Q: The target is a PD-(D/E)XK nuclease superfamily protein from a viral metagenome: MYVNDTGFASVTEILRPFIDDRWFSDEAAERGSAIHSAAAAFLQGLFVPPLKPEWRGYFESFKKWSDIIDEVVLIEERLTDTAIGFTGQADMIIRIKGDEGYSLPDIKTGQSKLDIWMVQSAAYRHLAKTVKGIDTIRGFPVRPKPDGSGVLPVGDYARNYAKDFNDFVSALNCHKRFCKNKKEVANHG

The starting binder is a nanobody: QVQLQESGGGLVQAGGSLRLSCAASGTDRSILVMGWYRQAPGKERELVASIISGGGTNYADSVKGRFTISRDNAKNTVYLQMNSLKPEDTAVYYCAVSQVIRVGKPPEFEYWGQGTQVTVSS

Structure prediction before any mutation:
Amino acid sequence: MYVNDTGFASVTEILRPFIDDRWFSDEAAERGSAIHSAAAAFLQGLFVPPLKPEWRGYFESFKKWSDIIDEVVLIEERLTDTAIGFTGQADMIIRIKGDEGYSLPDIKTGQSKLDIWMVQSAAYRHLAKTVKGIDTIRGFPVRPKPDGSGVLPVGDYARNYAKDFNDFVSALNCHKRFCKNKKEVANHG
Amino acid sequence: QVQLQESGGGLVQAGGSLRLSCAASGTDRSILVMGWYRQAPGKERELVASIISGGGTNYADSVKGRFTISRDNAKNTVYLQMNSLKPEDTAVYYCAVSQVIRVGKPPEFEYWGQGTQVTVSS
């Protein structure tokens, strides 16, 4: 991805207070970024830069999973809803072989399963619909294993989009009320 | 749905240059692949060049080193700079775009322009 210069809070910024990041590290962040970039390049048929040896397995696992993809209709694009007032960068929107509708997978390389992923997915699915006019039938994490053997099983991600998006809006409203945006802190907080 | 507007064709002397432009409009959906095809009378339509949103390009052997494809993503516009033109380049040139990538398969273009005539005289 690209720098968030939209002036709106991102999905991840809005949901950050609800994310348990006790196990987060600079290496995990760097790994996540590298795998997202490699996946995007691969899906587009671009040159994939060499990955650190310890991360290559994640990418091989992603490639194995990607065999289920029939079509890609969005890749690593920032989407902004200026009416509600938030932004997010979706990894991809795809059609899985045999599906009639679109899916919104998000790549996750972290070791911990996070309960907030359903809410995060709902926010991205909202952005896909309002910004690009793309209805999605599901959102889910793609969790590539480090040994190149494939992805971890998808958890039971509820199909209750309306409830999950309402939870996101609640988080957004709290963020607006109790968290200063970047423009207000330009005076150096 | 997607509307394609080509421009820049015309008559030019051999060795000359032309720049084709094609602007895409009428959609909120991302345009992932853009390309140029050409068709001479009595011949099949052939790919000249293509470019994906990330910047990767592909060219027909007959135009490598002479033609350059580029795109402006903010304007949803693709360009074809044609240098060192030959009479064999005479054709109707078509802009084509796709909103879909099929992983590991050749591109299929969903939307096509009306074409612009390029004529290269000896």

Where do they meet?

A: The nanobody's three binding loops, CDR1 to CDR3, cover the target's strand residues Glu71 to Glu77, a helix end around Leu43 and Gln44, and the helical Lys132. All structures and binding effects here come from computation, not measurement.

Q: What does Arg102→Trp/Val103→Tyr do in CDR3?

A: Predicted affinity decreases sharply. In the parent sequence, Arg102 forms a salt bridge with target Glu71, and Val103 rests against target Leu43. The variant has no reliable placement, perhaps because of the lost charge, the added bulk or both.

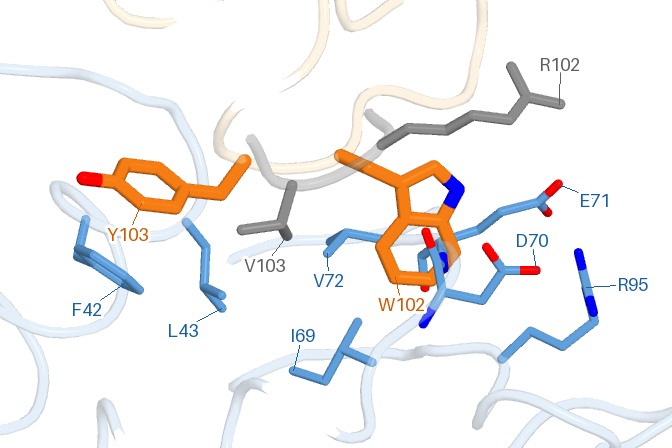
Arg102→Trp/Val103→Tyr is overlaid on the parent pose, with old side chains gray, new ones orange and target residues, including Leu43 and Glu71, blue. Throughout, dashed lines are the polar contacts of just the one model drawn; only those that persist from model to model count as bonds in the text.

Q: And Arg29→Val in CDR1?

A: It ranks far worse. Arg29 lies against target Ile134, and with valine the binding mode becomes uncertain. A short, branched side chain may lack the necessary reach.

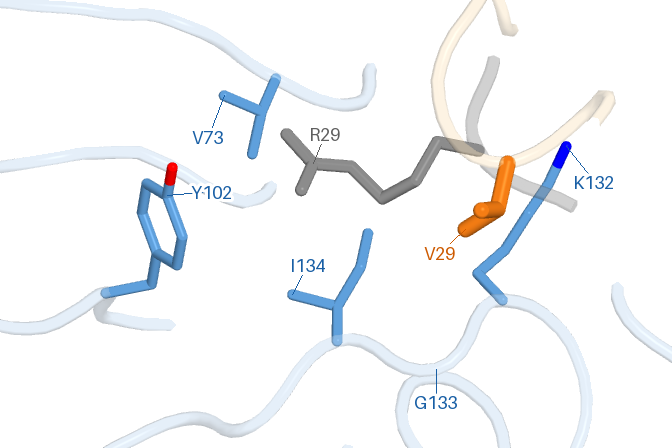
Arg29→Val is shown with target Tyr102, Lys132 and Ile134.

Q: How about Gln99→His/Ile101→Lys in CDR3?

A: The modelled interface deteriorates badly. Gln99 only grazes the target, whereas Ile101 contacts target Gln44 and shares a backbone hydrogen bond with target Val72. No convincing complex remains. Burying lysine's charge could be costly, though histidine may contribute.

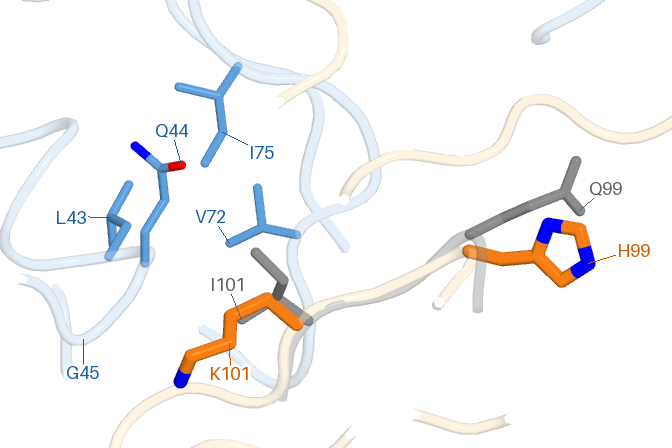
Gln99→His/Ile101→Lys appears with target Gln44, Val72 and Ile75.

Q: What happens with Arg29→Ala/Ser30→Asp in CDR1?

A: This variant is predicted to bind much more weakly, and its placement is unclear. Alanine removes the chain that reaches target Ile134. Ser30 hydrogen-bonds to target Glu77 and Lys132, and that glutamate might repel an aspartate.

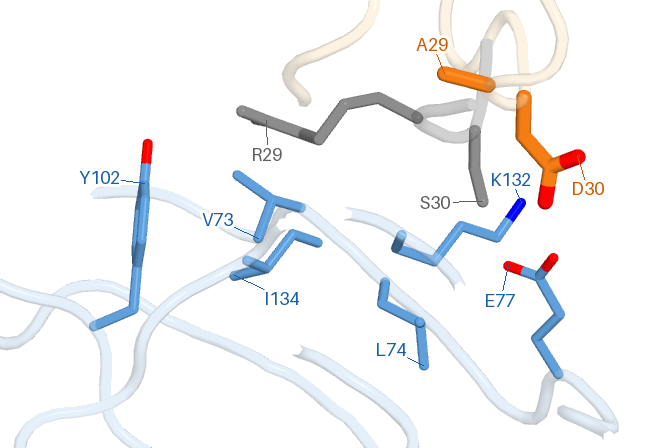
Target Glu77, Lys132 and Ile134 accompany Arg29→Ala/Ser30→Asp.

Q: And Leu32→Phe/Val100→Gly, spanning CDR1 and CDR3?

A: The modelled interface improves, and this becomes the parent sequence. Leu32 contacts only target Val73, while phenylalanine also covers Leu74 and Ile75, a hydrophobic stretch that plausibly suits a broad ring. Glycine gives up valine's packing against target Glu71.

The binder also shifts. Its hydrogen bond to target Glu77 passes from Ser30 to Ser53, and Arg29 leaves target Ile134 to bond with target Tyr102. Neither mutation can take sole credit.

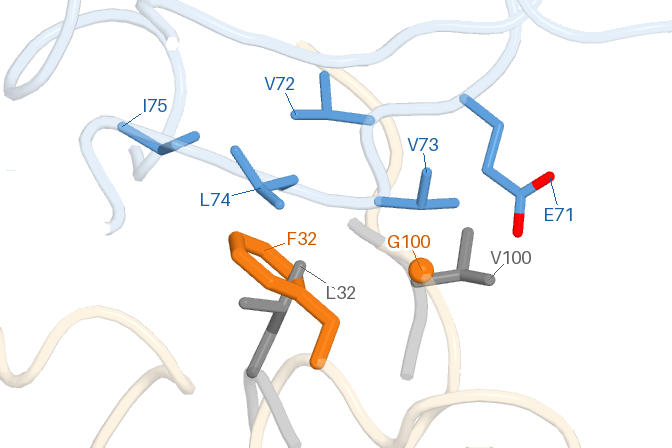
Leu32→Phe/Val100→Gly is drawn with target residues Glu71 to Ile75.

Q: What about Phe32→Asp/Ile101→Trp in the same loops?

A: Predicted affinity decreases steeply, with no dependable pose. Aspartate would put a charge on the hydrophobic patch that Phe32 covers, and bulky tryptophan might disturb Ile101's backbone bond to target Val72.

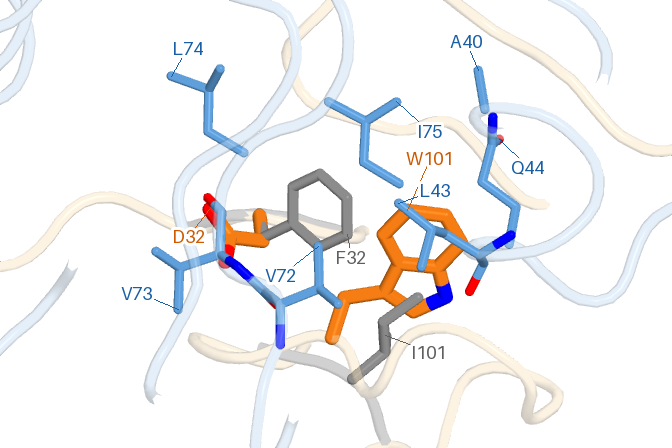
Phe32→Asp/Ile101→Trp is overlaid on the parent pose beside target Gln44 and Val72 to Ile75.

Q: How does Gly56→Ser in CDR2 fare?

A: The modelled interaction gets stronger, so the serine is kept. Gly56 has no lasting contact, while serine hydrogen-bonds to target Gln44. It seems to supply a polar partner without demanding much room.

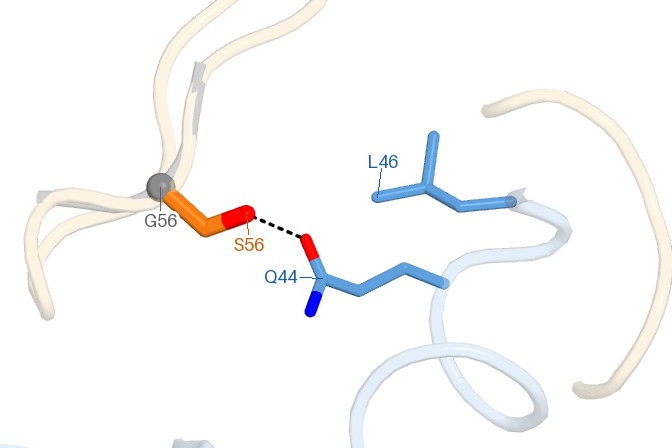
Gly56→Ser is shown beside target Gln44 and Leu46.

Q: And Ile52→Tyr/Ser53→Leu, also in CDR2?

A: That ranks far worse. Ile52 sits against target Gln44 and Ile75, and Ser53 bonds to target Glu77, but the variant finds no clear placement. Tyrosine may be too large, and leucine's side chain cannot hydrogen-bond.

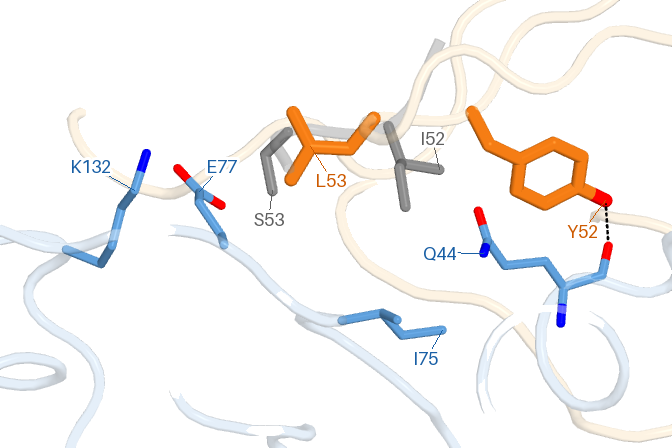
Ile52→Tyr/Ser53→Leu appears with target Gln44, Ile75 and Glu77.

Q: What does Ile52→Pro do?

A: The modelled interface deteriorates severely, leaving the pose uncertain. Proline probably cannot reproduce isoleucine's packing against target Gln44 and Ile75, and its ring may distort the binder's backbone.

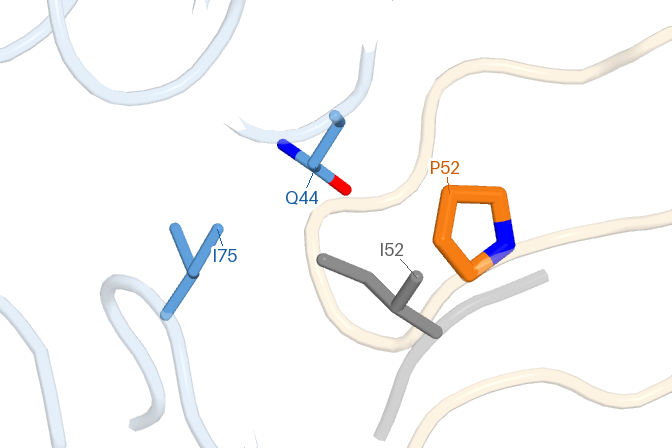
Target Gln44 and Ile75 are drawn with Ile52→Pro.

Q: And Gln99→Phe in CDR3?

A: Predicted affinity increases, and Phe99 joins the parent sequence. Both side chains merely brush target Glu71 and Val73, while Arg29 loses a salt bridge to target Glu71 and its hydrogen bond to target Tyr102. The contacts do not explain the gain.

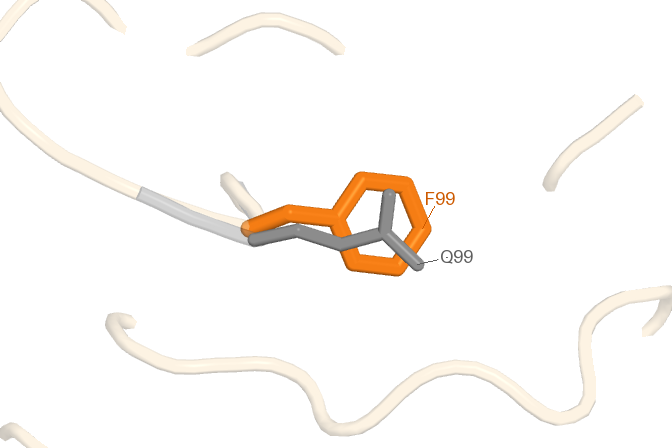
Gln99→Phe is shown with no target residue close enough to draw.

Q: What about Ser53→Arg in CDR2?

A: The modelled interaction gets much weaker. Arginine might seem a natural partner for target Glu77, but serine already bonds to it, and the variant yields no trustworthy complex. The position may only have room for something small.

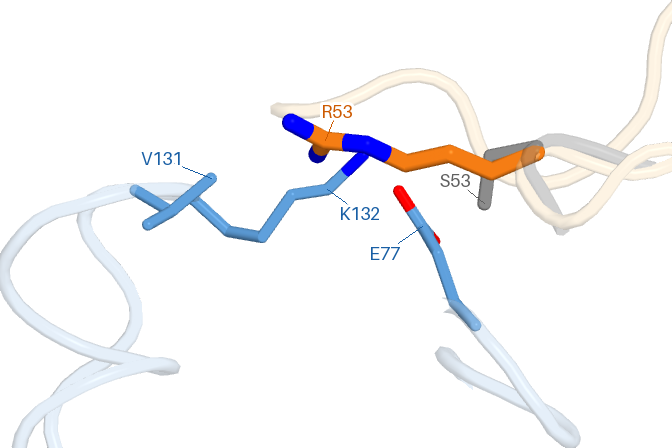
Ser53→Arg is overlaid on the parent pose near target Glu77, Val131 and Lys132.

Q: How does Ser98→Ala/Val103→Pro in CDR3 do?

A: It is predicted to bind more tightly, and both mutations carry forward. Position 98 has no stable target contact either way. Val103 touches target Phe42, Leu43 and Ile69, whereas proline meets Ile69 and Val72. The binder's neighboring Gly104 gains backbone hydrogen bonds to target Phe42 and Leu43. Proline may shape the loop for that pairing, although alanine could also matter.

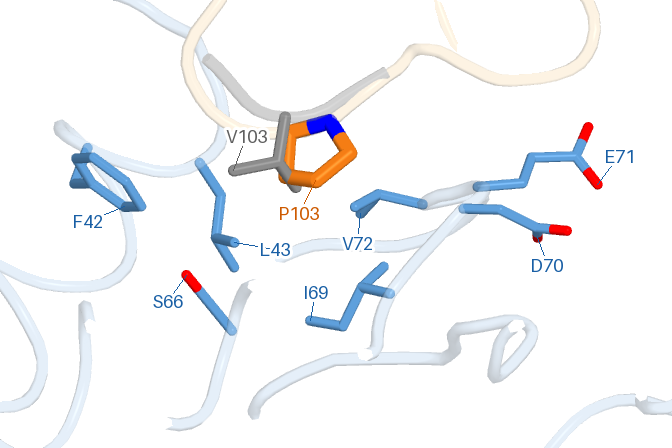
Val103→Pro appears with target Phe42, Leu43, Ile69 and Val72.

Q: What if Phe32→Leu/Pro103→Val restores two starting residues?

A: The variant ranks worse. Leucine keeps target Val73 and Leu74 but loses Ile75. Valine regains its earlier contacts and Ile101 picks up target Gln44, yet Gly104 loses its bond to target Leu43. Either loss could account for the decline.

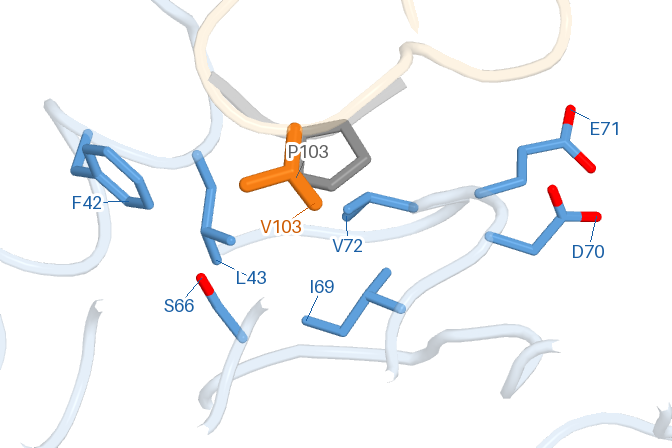
Pro103→Val is shown with target Phe42, Leu43 and Ile69.

Q: And Arg29→Glu/Pro103→Val, in CDR1 and CDR3?

A: Predicted affinity decreases greatly, and the binder adopts a different pose. Arg29 only skims target Glu71 and Tyr102, whereas glutamate forms a salt bridge with target Arg125 and contacts Arg138 and Arg159. Residue 103 leaves target Ile69 and Val72 and scarcely reaches Lys64. The charge reversal may disfavor the original, acidic site, so a new salt bridge need not mean progress.

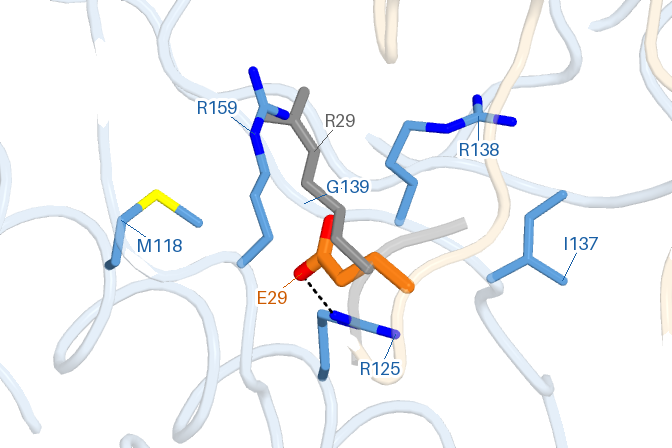
Arg29→Glu is shown with the parent binder laid onto the new pose, near target Arg125, Arg138 and Arg159.

Q: What does Ser53→Leu do alone?

A: It is predicted to bind far more weakly, with no settled pose. The hydroxyl that bonds to target Glu77 is gone. Together with the arginine result, this suggests a need for a small polar side chain.

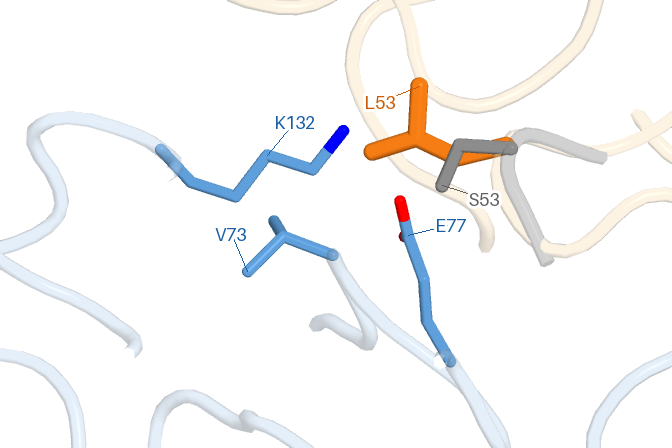
Ser53→Leu appears beside target Val73, Glu77 and Lys132.

Q: How about Gly100→Phe/Pro103→Val in CDR3?

A: It ranks about the same, so the parent sequence stays. Phenylalanine leans on target Glu71, which glycine hardly reaches, and valine returns to target Phe42, Leu43 and Ile69. The binder's Phe32 and Ile101 gain packing, but Ile52 loses target Gln44 and Gly104 loses its bond to target Phe42. These changes may cancel out.

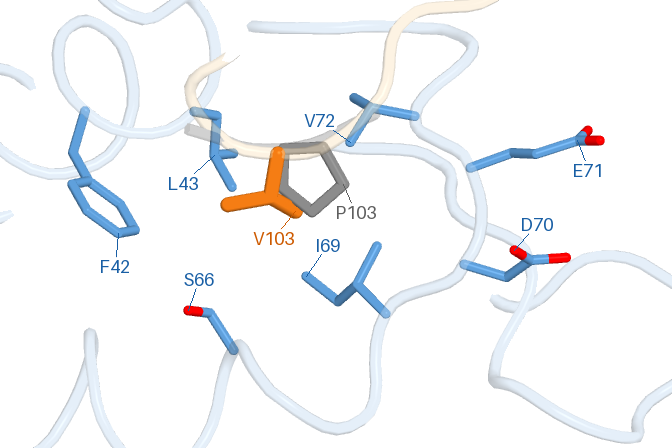
Target Phe42, Leu43, Ile69 and Val72 accompany Pro103→Val.

Q: And Gly54→Pro in CDR2?

A: The modelled interface deteriorates sharply. Glycine lightly touches target Ile75 to Glu77, and proline holds no contact. In the same loop, Ile52, Ser53 and Asn58 lose target Ile75, Glu77 and Leu46, respectively. CDR1 gains contacts, but binder Glu110 approaches the like-charged target Glu71. CDR2 may need a backbone shape that proline forbids.

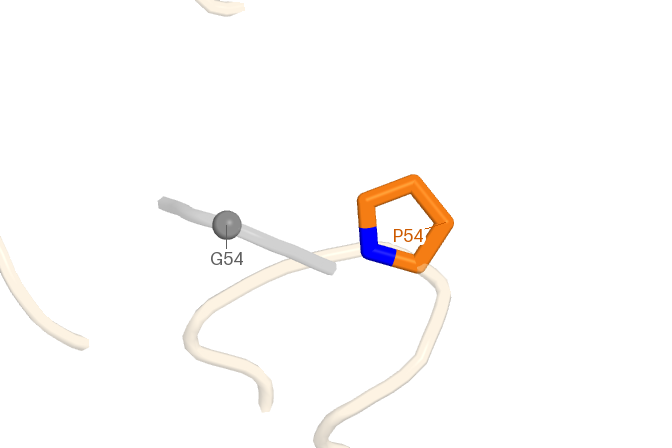
Gly54→Pro is shown with the parent binder laid onto the new pose and no target residue near enough to draw.

Q: Which design comes out best overall?

A: The one carrying Leu32→Phe/Gly56→Ser/Ser98→Ala/Gln99→Phe/Val100→Gly/Val103→Pro. It ranks far better than the start, and its interface is predicted with confidence.

Its sequence is: QVQLQESGGGLVQAGGSLRLSCAASGTDRSIFVMGWYRQAPGKERELVASIISGGSTNYADSVKGRFTISRDNAKNTVYLQMNSLKPEDTAVYYCAVAFGIRPGKPPEFEYWGQGTQVTVSS

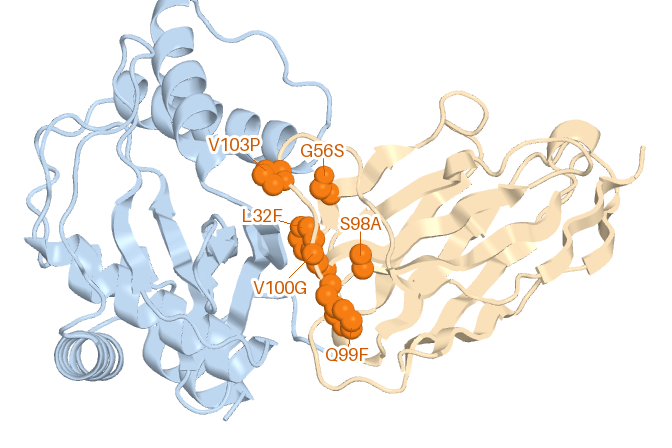
The final complex has the target in pale blue, the binder in pale orange and the side chains that differ from the start as orange spheres.

Q: So what does this target want from a binder?

A: The predictions favor hydrophobic cover for target Val73 to Ile75, supplied by the binder's aromatic Phe32 and aliphatic Ile52. Around that patch they favor small hydrogen-bonding side chains: Ser30, Ser53 and Ser56 pair with target Lys132, Glu77 and Gln44, respectively. Binder Asn58 adds packing against target Leu46.

In CDR3 they favor backbone pairing, from Ile101 to target Val72 and from Gly104 to target Phe42 and Leu43. A compact nonpolar residue suits binder position 103, where proline ranks about level with valine accompanied by Phe100. Phenylalanine is also favored at 99, for unclear reasons.

The predictions argue against large side chains at binder position 53, proline at 52 or 54, and replacing Arg29, even though its final contacts are slight. Charges at 30, 32 or 101 and large aromatics at 101 to 103 also look unfavorable, though that evidence comes only from paired mutations.